# Side-chain changes in a minibinder for UreE

The target is UreE, a urease accessory protein from Actinomycetes, and the sequence used here may be just one domain of it. UreE proteins help deliver nickel to urease.

Target sequence: MLVEEITATLAELELADRHLERVRLPATDRTRAVQRVVTDHGTVLGLRLPRGTVLSDGDVLHADDTRVIVISSEASPVIVIRPRTMLDMGQVAHTLGNRHLPAQFETRGPDGLAEMIVPDDHTVVQHLAAQEIPHERTERVLAVPFRHAEHTH

The starting design is a helical minibinder of 72 residues: MKTLRERFLELLKEQPAELQNAKPIGRVILLMVKYEKNKEKNPELAEKFEREMEKRISKMEKKLEEWRKKNQ

This is the structural model for those sequences.
């Protein structure tokens, strides 16, 4: 089965009586526009997507009368950082950015950033604990894989 | 008219992950804290922080607009 474009997400589709098949991809494979993938039901698909396509959780690869096939992202080990003050958030973001760590930020409410998310790294945990910055080591399904921040200077 | 704080938070909400960089984001946040600390007690110093914030936020807004043109 050949897939040449992504035109829908699972959130936009009415599943109705159709069953769901999932293609589980690690973050490193979600940027590969041409690849062979296999669903959790054993269906084989060939992806031949436009160059630069990033596969996101919930992207629909195929839909017919009986089934919908979607991308299911693997959870990644991360540190979720929740500083109590904007001062602490600014200091943590600047310090970790100086170490060239990739990061994603989630904003909440009108008062600012609620959390900063970075890849799981023991030295980061040690730093945050020493500074008494609230954080949690957990797993998250990232909508977009972390990028290397090589242009941050 | 939007405040610099509102412009910055909107940037972070709309900015794609590949444009998010912790160091420049952290610097703008630190400038915001310095501005708020000084705006009533030292207005001249607060104006310097405000101008630097606006410069950096504007640069980030321009990068976002350029990214949108390339990816549209």

The site on the target comprises a helical stretch from Met86 to Gly97, a strand carrying Gln104, Phe105 and Thr107, and nearby loops that include Val144 and Arg147. The binder faces it with its first two helices and the loop between them.

All complexes described here are computer models, and every binding outcome is a prediction drawn from them, not a measurement. Each design is made from, and compared with, the best one so far, called the baseline.

## Design 1: Leu9Ala

Leu9, in the binder's first helix, only grazes the target's Thr107, Pro110, Gly112 and Leu113. With alanine in its place, the design ranks about the same, and the baseline stands.

Ala9 makes no steady target contact, and the binder's Lys23 slips off target His94. The leucine probably lies too near the edge of the interface for its hydrophobic surface to contribute much.

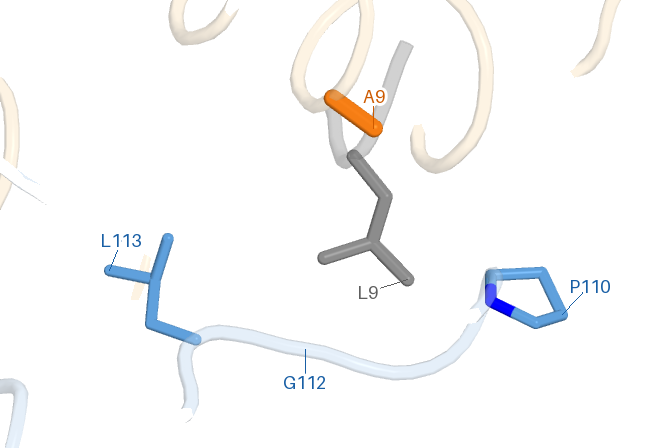
Leu9Ala near target Pro110, Gly112 and Leu113, with the old side chain gray, the new one orange and target residues blue. The close-ups each come from a single predicted structure, whose polar contacts are dashed; only those that persist from model to model count as bonds in the text.

## Design 2: Leu12Phe

One turn along the same helix, Leu12 packs against target Thr107 and Leu113. Phenylalanine here performs on a par with the baseline in silico and is not kept.

The ring retains Thr107 and reaches Phe105 and Ala114 but leaves Leu113. Target His94 also exchanges the binder's Lys23 for Leu30 as a packing partner. One set of nonpolar contacts seems to replace another of similar value.

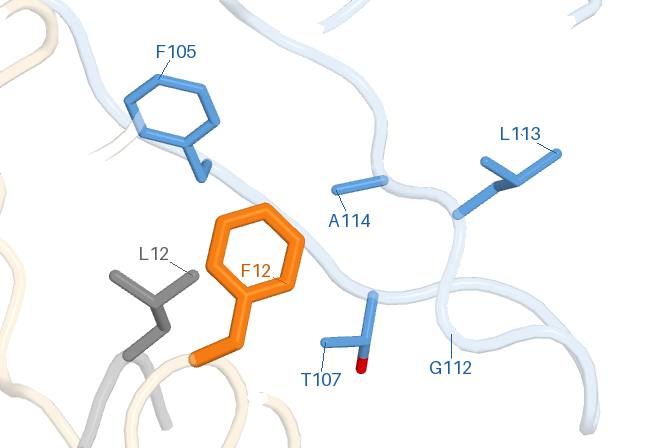
Leu12Phe with target Phe105, Thr107, Leu113 and Ala114.

## Design 3: Gln20Tyr and Lys23His

Gln20, in the binder's loop, hydrogen-bonds to the backbone of target Phe105. Lys23, in the second helix, lies against target His94, Gly97 and Asn98 and hydrogen-bonds to Asn98. Changed together, they give a design that ranks worse and is set aside.

His23 hydrogen-bonds to both His94 and Asn98. Tyr20 packs along target Ala103, Gln104 and Phe105 but lacks the backbone bond, while the binder's Ala17 loses its contacts with Gln104 and Val144. The bulky ring may displace the loop, although this pair cannot show which change is responsible.

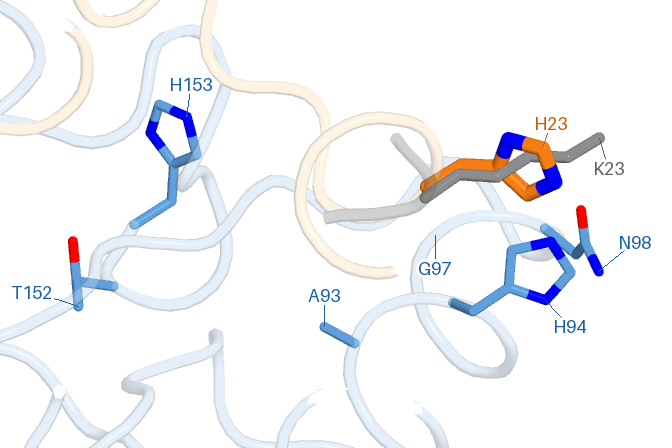
Lys23His with target Ala93, His94, Gly97 and Asn98.

## Design 4: Lys23Tyr

Here Lys23 alone changes, putting an aromatic ring where the lysine meets target His94, Gly97 and Asn98. Predicted affinity is essentially unchanged, so the baseline remains.

Tyr23 packs on the same residues without the hydrogen bond to Asn98, and the binder's Gln20, Arg27 and Leu30 add packing. Neither that bond nor the positive charge appears essential, perhaps because an exposed polar group is served nearly as well by water.

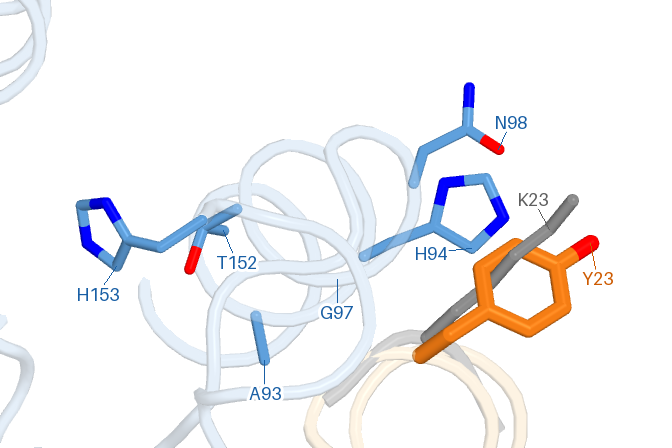
Lys23Tyr with target His94, Gly97 and Asn98.

## Design 5: Ala22Leu

Ala22, early in the binder's second helix, rests its methyl group on target Ala93 and Phe105. The leucine variant is predicted to bind more weakly and is dropped.

Leu22 keeps those partners and extends to Leu96, Gly97, Leu101 and Ala103. The binder's loop gains contacts too, while Lys23 comes away from His94 and Asn98. A longer list of neighbors need not mean a better fit: leucine suits this nonpolar patch chemically, but may be too large to let the helix settle.

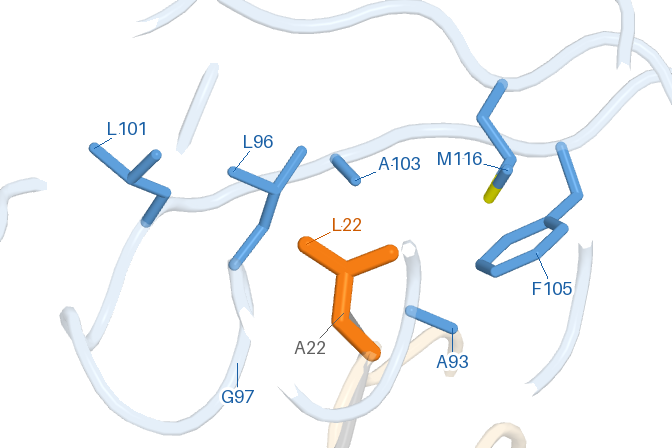
Ala22Leu among target Ala93, Leu96, Gly97, Leu101, Ala103 and Phe105.

## Design 6: Ala22Leu and Arg27Lys

The change at Ala22, over target Ala93 and Phe105, is now paired with one at the binder's Arg27, which hydrogen-bonds to target His94. This design underperforms in silico, leaving the baseline in place.

Leu22 makes the same broad contacts as before, and the shorter Lys27 finds no steady partner. Since leucine alone already lowers the ranking, crowding at position 22 is a plausible shared cause. The separate cost of losing the arginine is unknown.

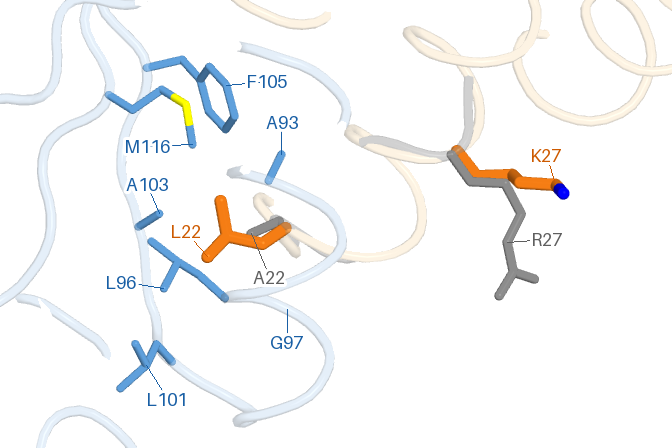
Ala22Leu and Arg27Lys, in a view showing target Ala93, Leu96, Leu101 and Phe105.

## Design 7: Ile29Ala

Ile29, in the binder's second helix, packs against target Met86, Gly90 and Leu113. Trimming it to alanine is expected to enhance affinity, and this design becomes the baseline.

Ala29 touches only Met86, and the binder's Arg5 loses its hydrogen bond to the backbone of target Asp111. Lys23 also sheds some packing. In exchange, the binder's Phe8 reaches Met89, Gln20 packs on Phe105 and Leu30 meets His94. The branched isoleucine may have acted as a spacer, with the smaller, helix-favoring alanine letting other side chains seat more closely.

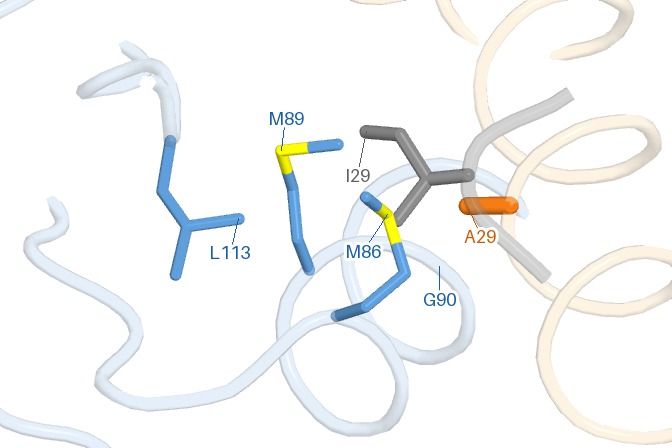
Ile29Ala with target Met86, Met89, Gly90 and Leu113.

## Design 8: Gln20Met

In the new baseline, the binder's Gln20 both packs on target Phe105 and hydrogen-bonds to its backbone. Methionine, similar in length but nonpolar, ranks lower, so glutamine stays.

Met20 preserves the packing and loses the bond. This clean comparison suggests that the amide matters, as it can satisfy a backbone group on the target strand and help fix the loop's position. Tyr20 also lacked this bond.

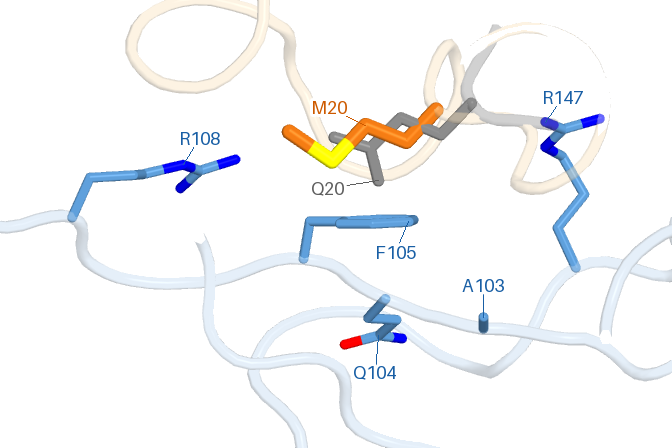
Gln20Met with target Ala103, Gln104 and Phe105.

## Design 9: Lys13Arg

Lys13, in the binder's first helix, just brushes target Thr107. Arginine leaves the ranking about where it was and is not adopted.

Arg13 packs on Thr107 but forms no hydrogen bond or salt bridge to the target. Swapping one long, positive side chain for another probably means little at the rim of the site.

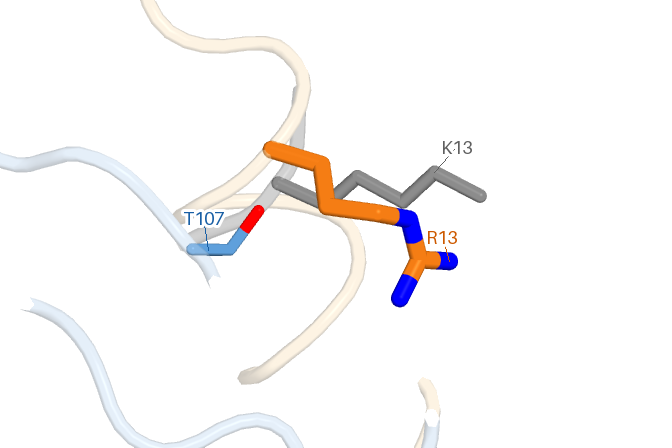
Lys13Arg beside target Thr107.

## Design 10: Ala17Pro and Lys23Gly

The binder's loop residue Ala17 packs on target Val144, while Lys23 now packs on Gly97 and hydrogen-bonds to Asn98. The design with proline and glycine at these positions outperforms the baseline in silico and replaces it, carrying Ala29 forward as well.

Pro17 packs on both Gln104 and Val144, and its backbone hydrogen-bonds to target Arg147. Gly23 has only glancing contact with Ala93 and Gly97. Proline may stiffen the loop in a useful shape, and glycine may leave room for a close approach to the target helix. Neither change is tested alone, so the gain belongs to the pair.

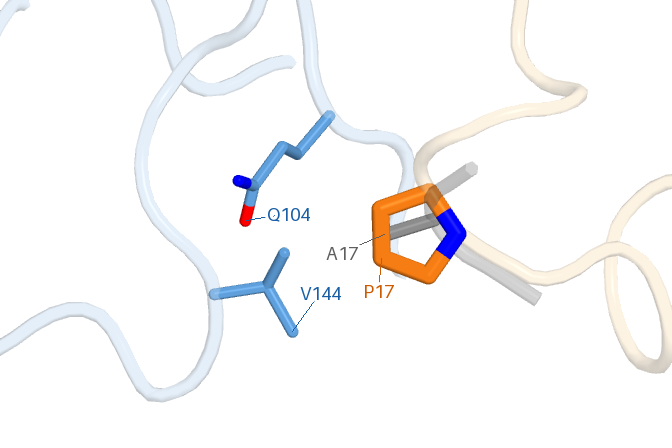
Ala17Pro with target Gln104 and Val144.

## Design 11: Phe8Lys

Phe8, in the binder's first helix, lies against target Met86 and Met89. With lysine here, the design is predicted to bind far more weakly and is discarded.

Lys8 hydrogen-bonds to the backbone of target Gly112 but leaves both methionines. The binder's loop shifts too: Pro17 loses Gln104, and Gln20 abandons Phe105 for the backbone of Pro145. Flexible methionine side chains fit well around an aromatic ring, and a charged residue probably cannot replace that hydrophobic anchor.

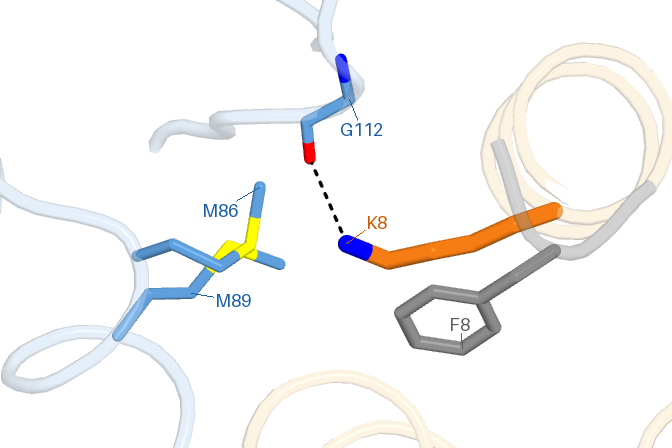
Phe8Lys with target Met86, Met89 and Gly112.

## Design 12: Pro17Leu and Val33Leu

The binder's Pro17 contacts target Gln104, Val144 and Arg147, and Val33, in the second helix, packs on Met86 and Leu87. Leucine at both positions ranks far worse, and the baseline is retained.

The model yields no reliable placement of the binder, so there are no contacts to explain the result. A looser loop or crowding at position 33 could contribute, but the two cannot be separated.

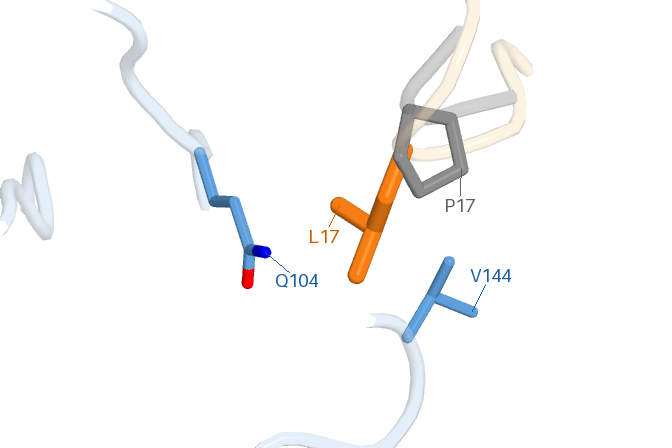
Pro17Leu with target Gln104 and Val144.

## Design 13: Lys13Ala and Asn42Asp

The binder's Lys13 sits at the fringe of target Thr107, and its loop residue Asn42 has no steady target contact. Together, these changes make no clear difference in silico and are not carried forward.

Ala13 still only skims Thr107, and Asp42 stays clear of the target. The binder becomes more negative, but apparently at positions too peripheral to matter.

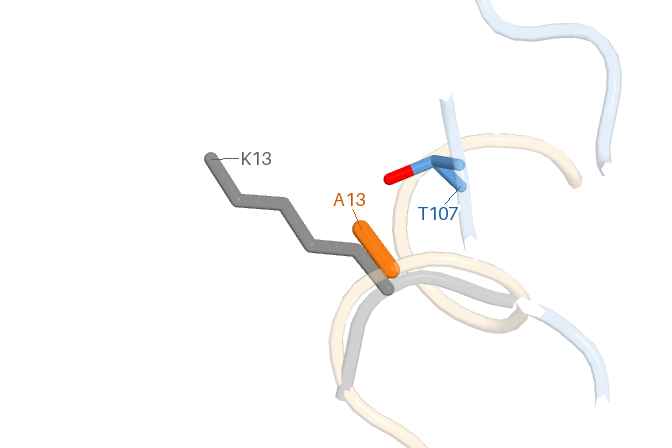
Lys13Ala, one of the paired changes, beside target Thr107.

## Design 14: Lys13Ala

This design shortens the binder's Lys13, with its faint contact to target Thr107, and leaves Asn42 as it is. It ranks level with the baseline, which is kept.

Ala13 packs on Thr107 in this model. With lysine, arginine and alanine all faring alike, neither length nor charge seems important here.

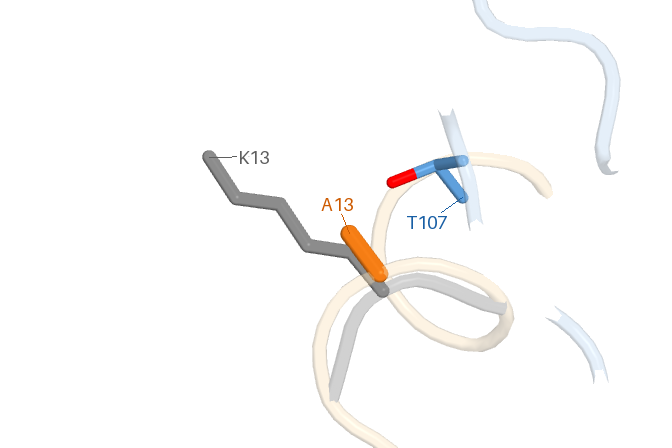
Lys13Ala alone, beside target Thr107.

## Design 15: Phe8Tyr and Ile25Phe

The binder's Phe8 packs on target Met86 and Met89, and Ile25, in the second helix, packs on Phe105. Enlarging both is expected to reduce affinity, so neither change is kept.

Tyr8 holds Met86 but loses Met89, and Phe25 remains on Phe105. The binder's Gln20 moves off Phe105 to pack on target Pro102 and form a backbone-to-backbone hydrogen bond with Ala103. The hydroxyl may be unwelcome among the methionines, or the ring at position 25 may push the loop aside; either could account for the result.

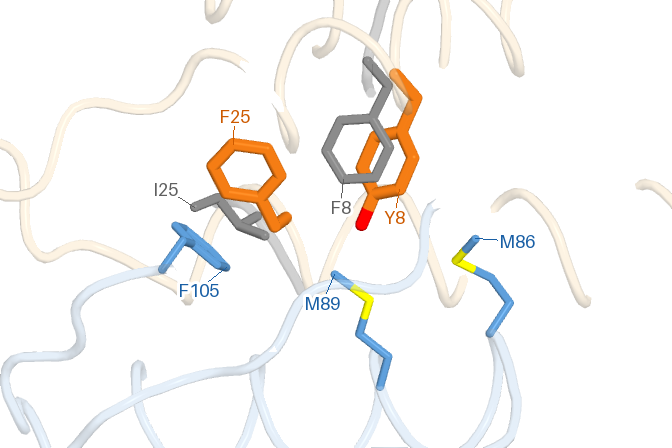
Phe8Tyr and Ile25Phe with target Met86, Met89 and Phe105.

## Design 16: Pro17Tyr and Lys59Gln

The binder's Pro17 packs on target Gln104 and Val144 and bonds through its backbone to Arg147. Lys59, in the third helix, has no steady target contact. The changed design ranks about the same, and the baseline holds.

Tyr17 preserves the proline's contacts, adds packing on Arg147 and hydrogen-bonds to that residue's backbone. Gln59 remains away from the target. Position 17 thus seems able to accept a large ring, whose extra contacts may offset the lost rigidity. That casts some suspicion on Val33Leu in design 12, without proving it responsible.

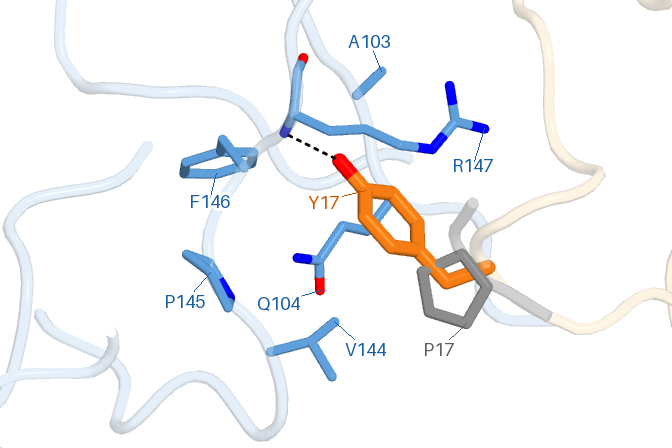
Pro17Tyr with target Gln104, Val144 and Arg147.

## The best design and what the target favors

Design 10 is the best overall. It carries Ala17Pro, Lys23Gly and Ile29Ala, ranks higher than the starting design and has a confidently predicted interface.

Its sequence is: MKTLRERFLELLKEQPPELQNAGPIGRVALLMVKYEKNKEKNPELAEKFEREMEKRISKMEKKLEEWRKKNQ

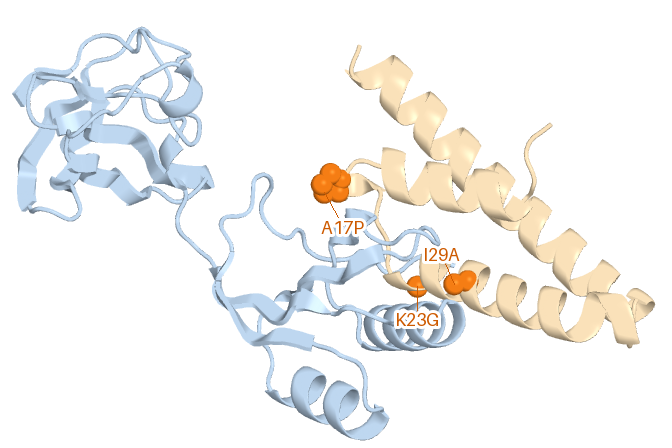
The final complex, with the target pale blue, the binder pale orange and side chains that differ from the start as orange spheres.

The predictions favor a close, nonpolar fit along the target helix. Binder Phe8 covers Met86 and Met89, supported by Leu12 on Met89, Leu30 on Gly90, Gln91 and His94, and Val33 on Met86 and Leu87. Small side chains are preferred at binder positions 22 and 29, where alanine ranks above leucine and isoleucine, respectively. Glycine at 23 is supported only in combination with Pro17.

Along the target strand and loops, the models favor precise polar contacts. Binder Gln20 bonds to the backbone of Phe105, whose side chain meets Ala22 and Ile25. Proline or tyrosine at binder position 17 covers Gln104 and Val144, while binder residues 17, 18, 20 and 21 hydrogen-bond to Arg147.

Binder positions 9, 13, 42 and 59 appear tolerant of the changes tried. The predictions argue against a charge at position 8, loss of the amide at 20 and extra bulk at 22 or 29, and they suggest caution in enlarging 25 or 33.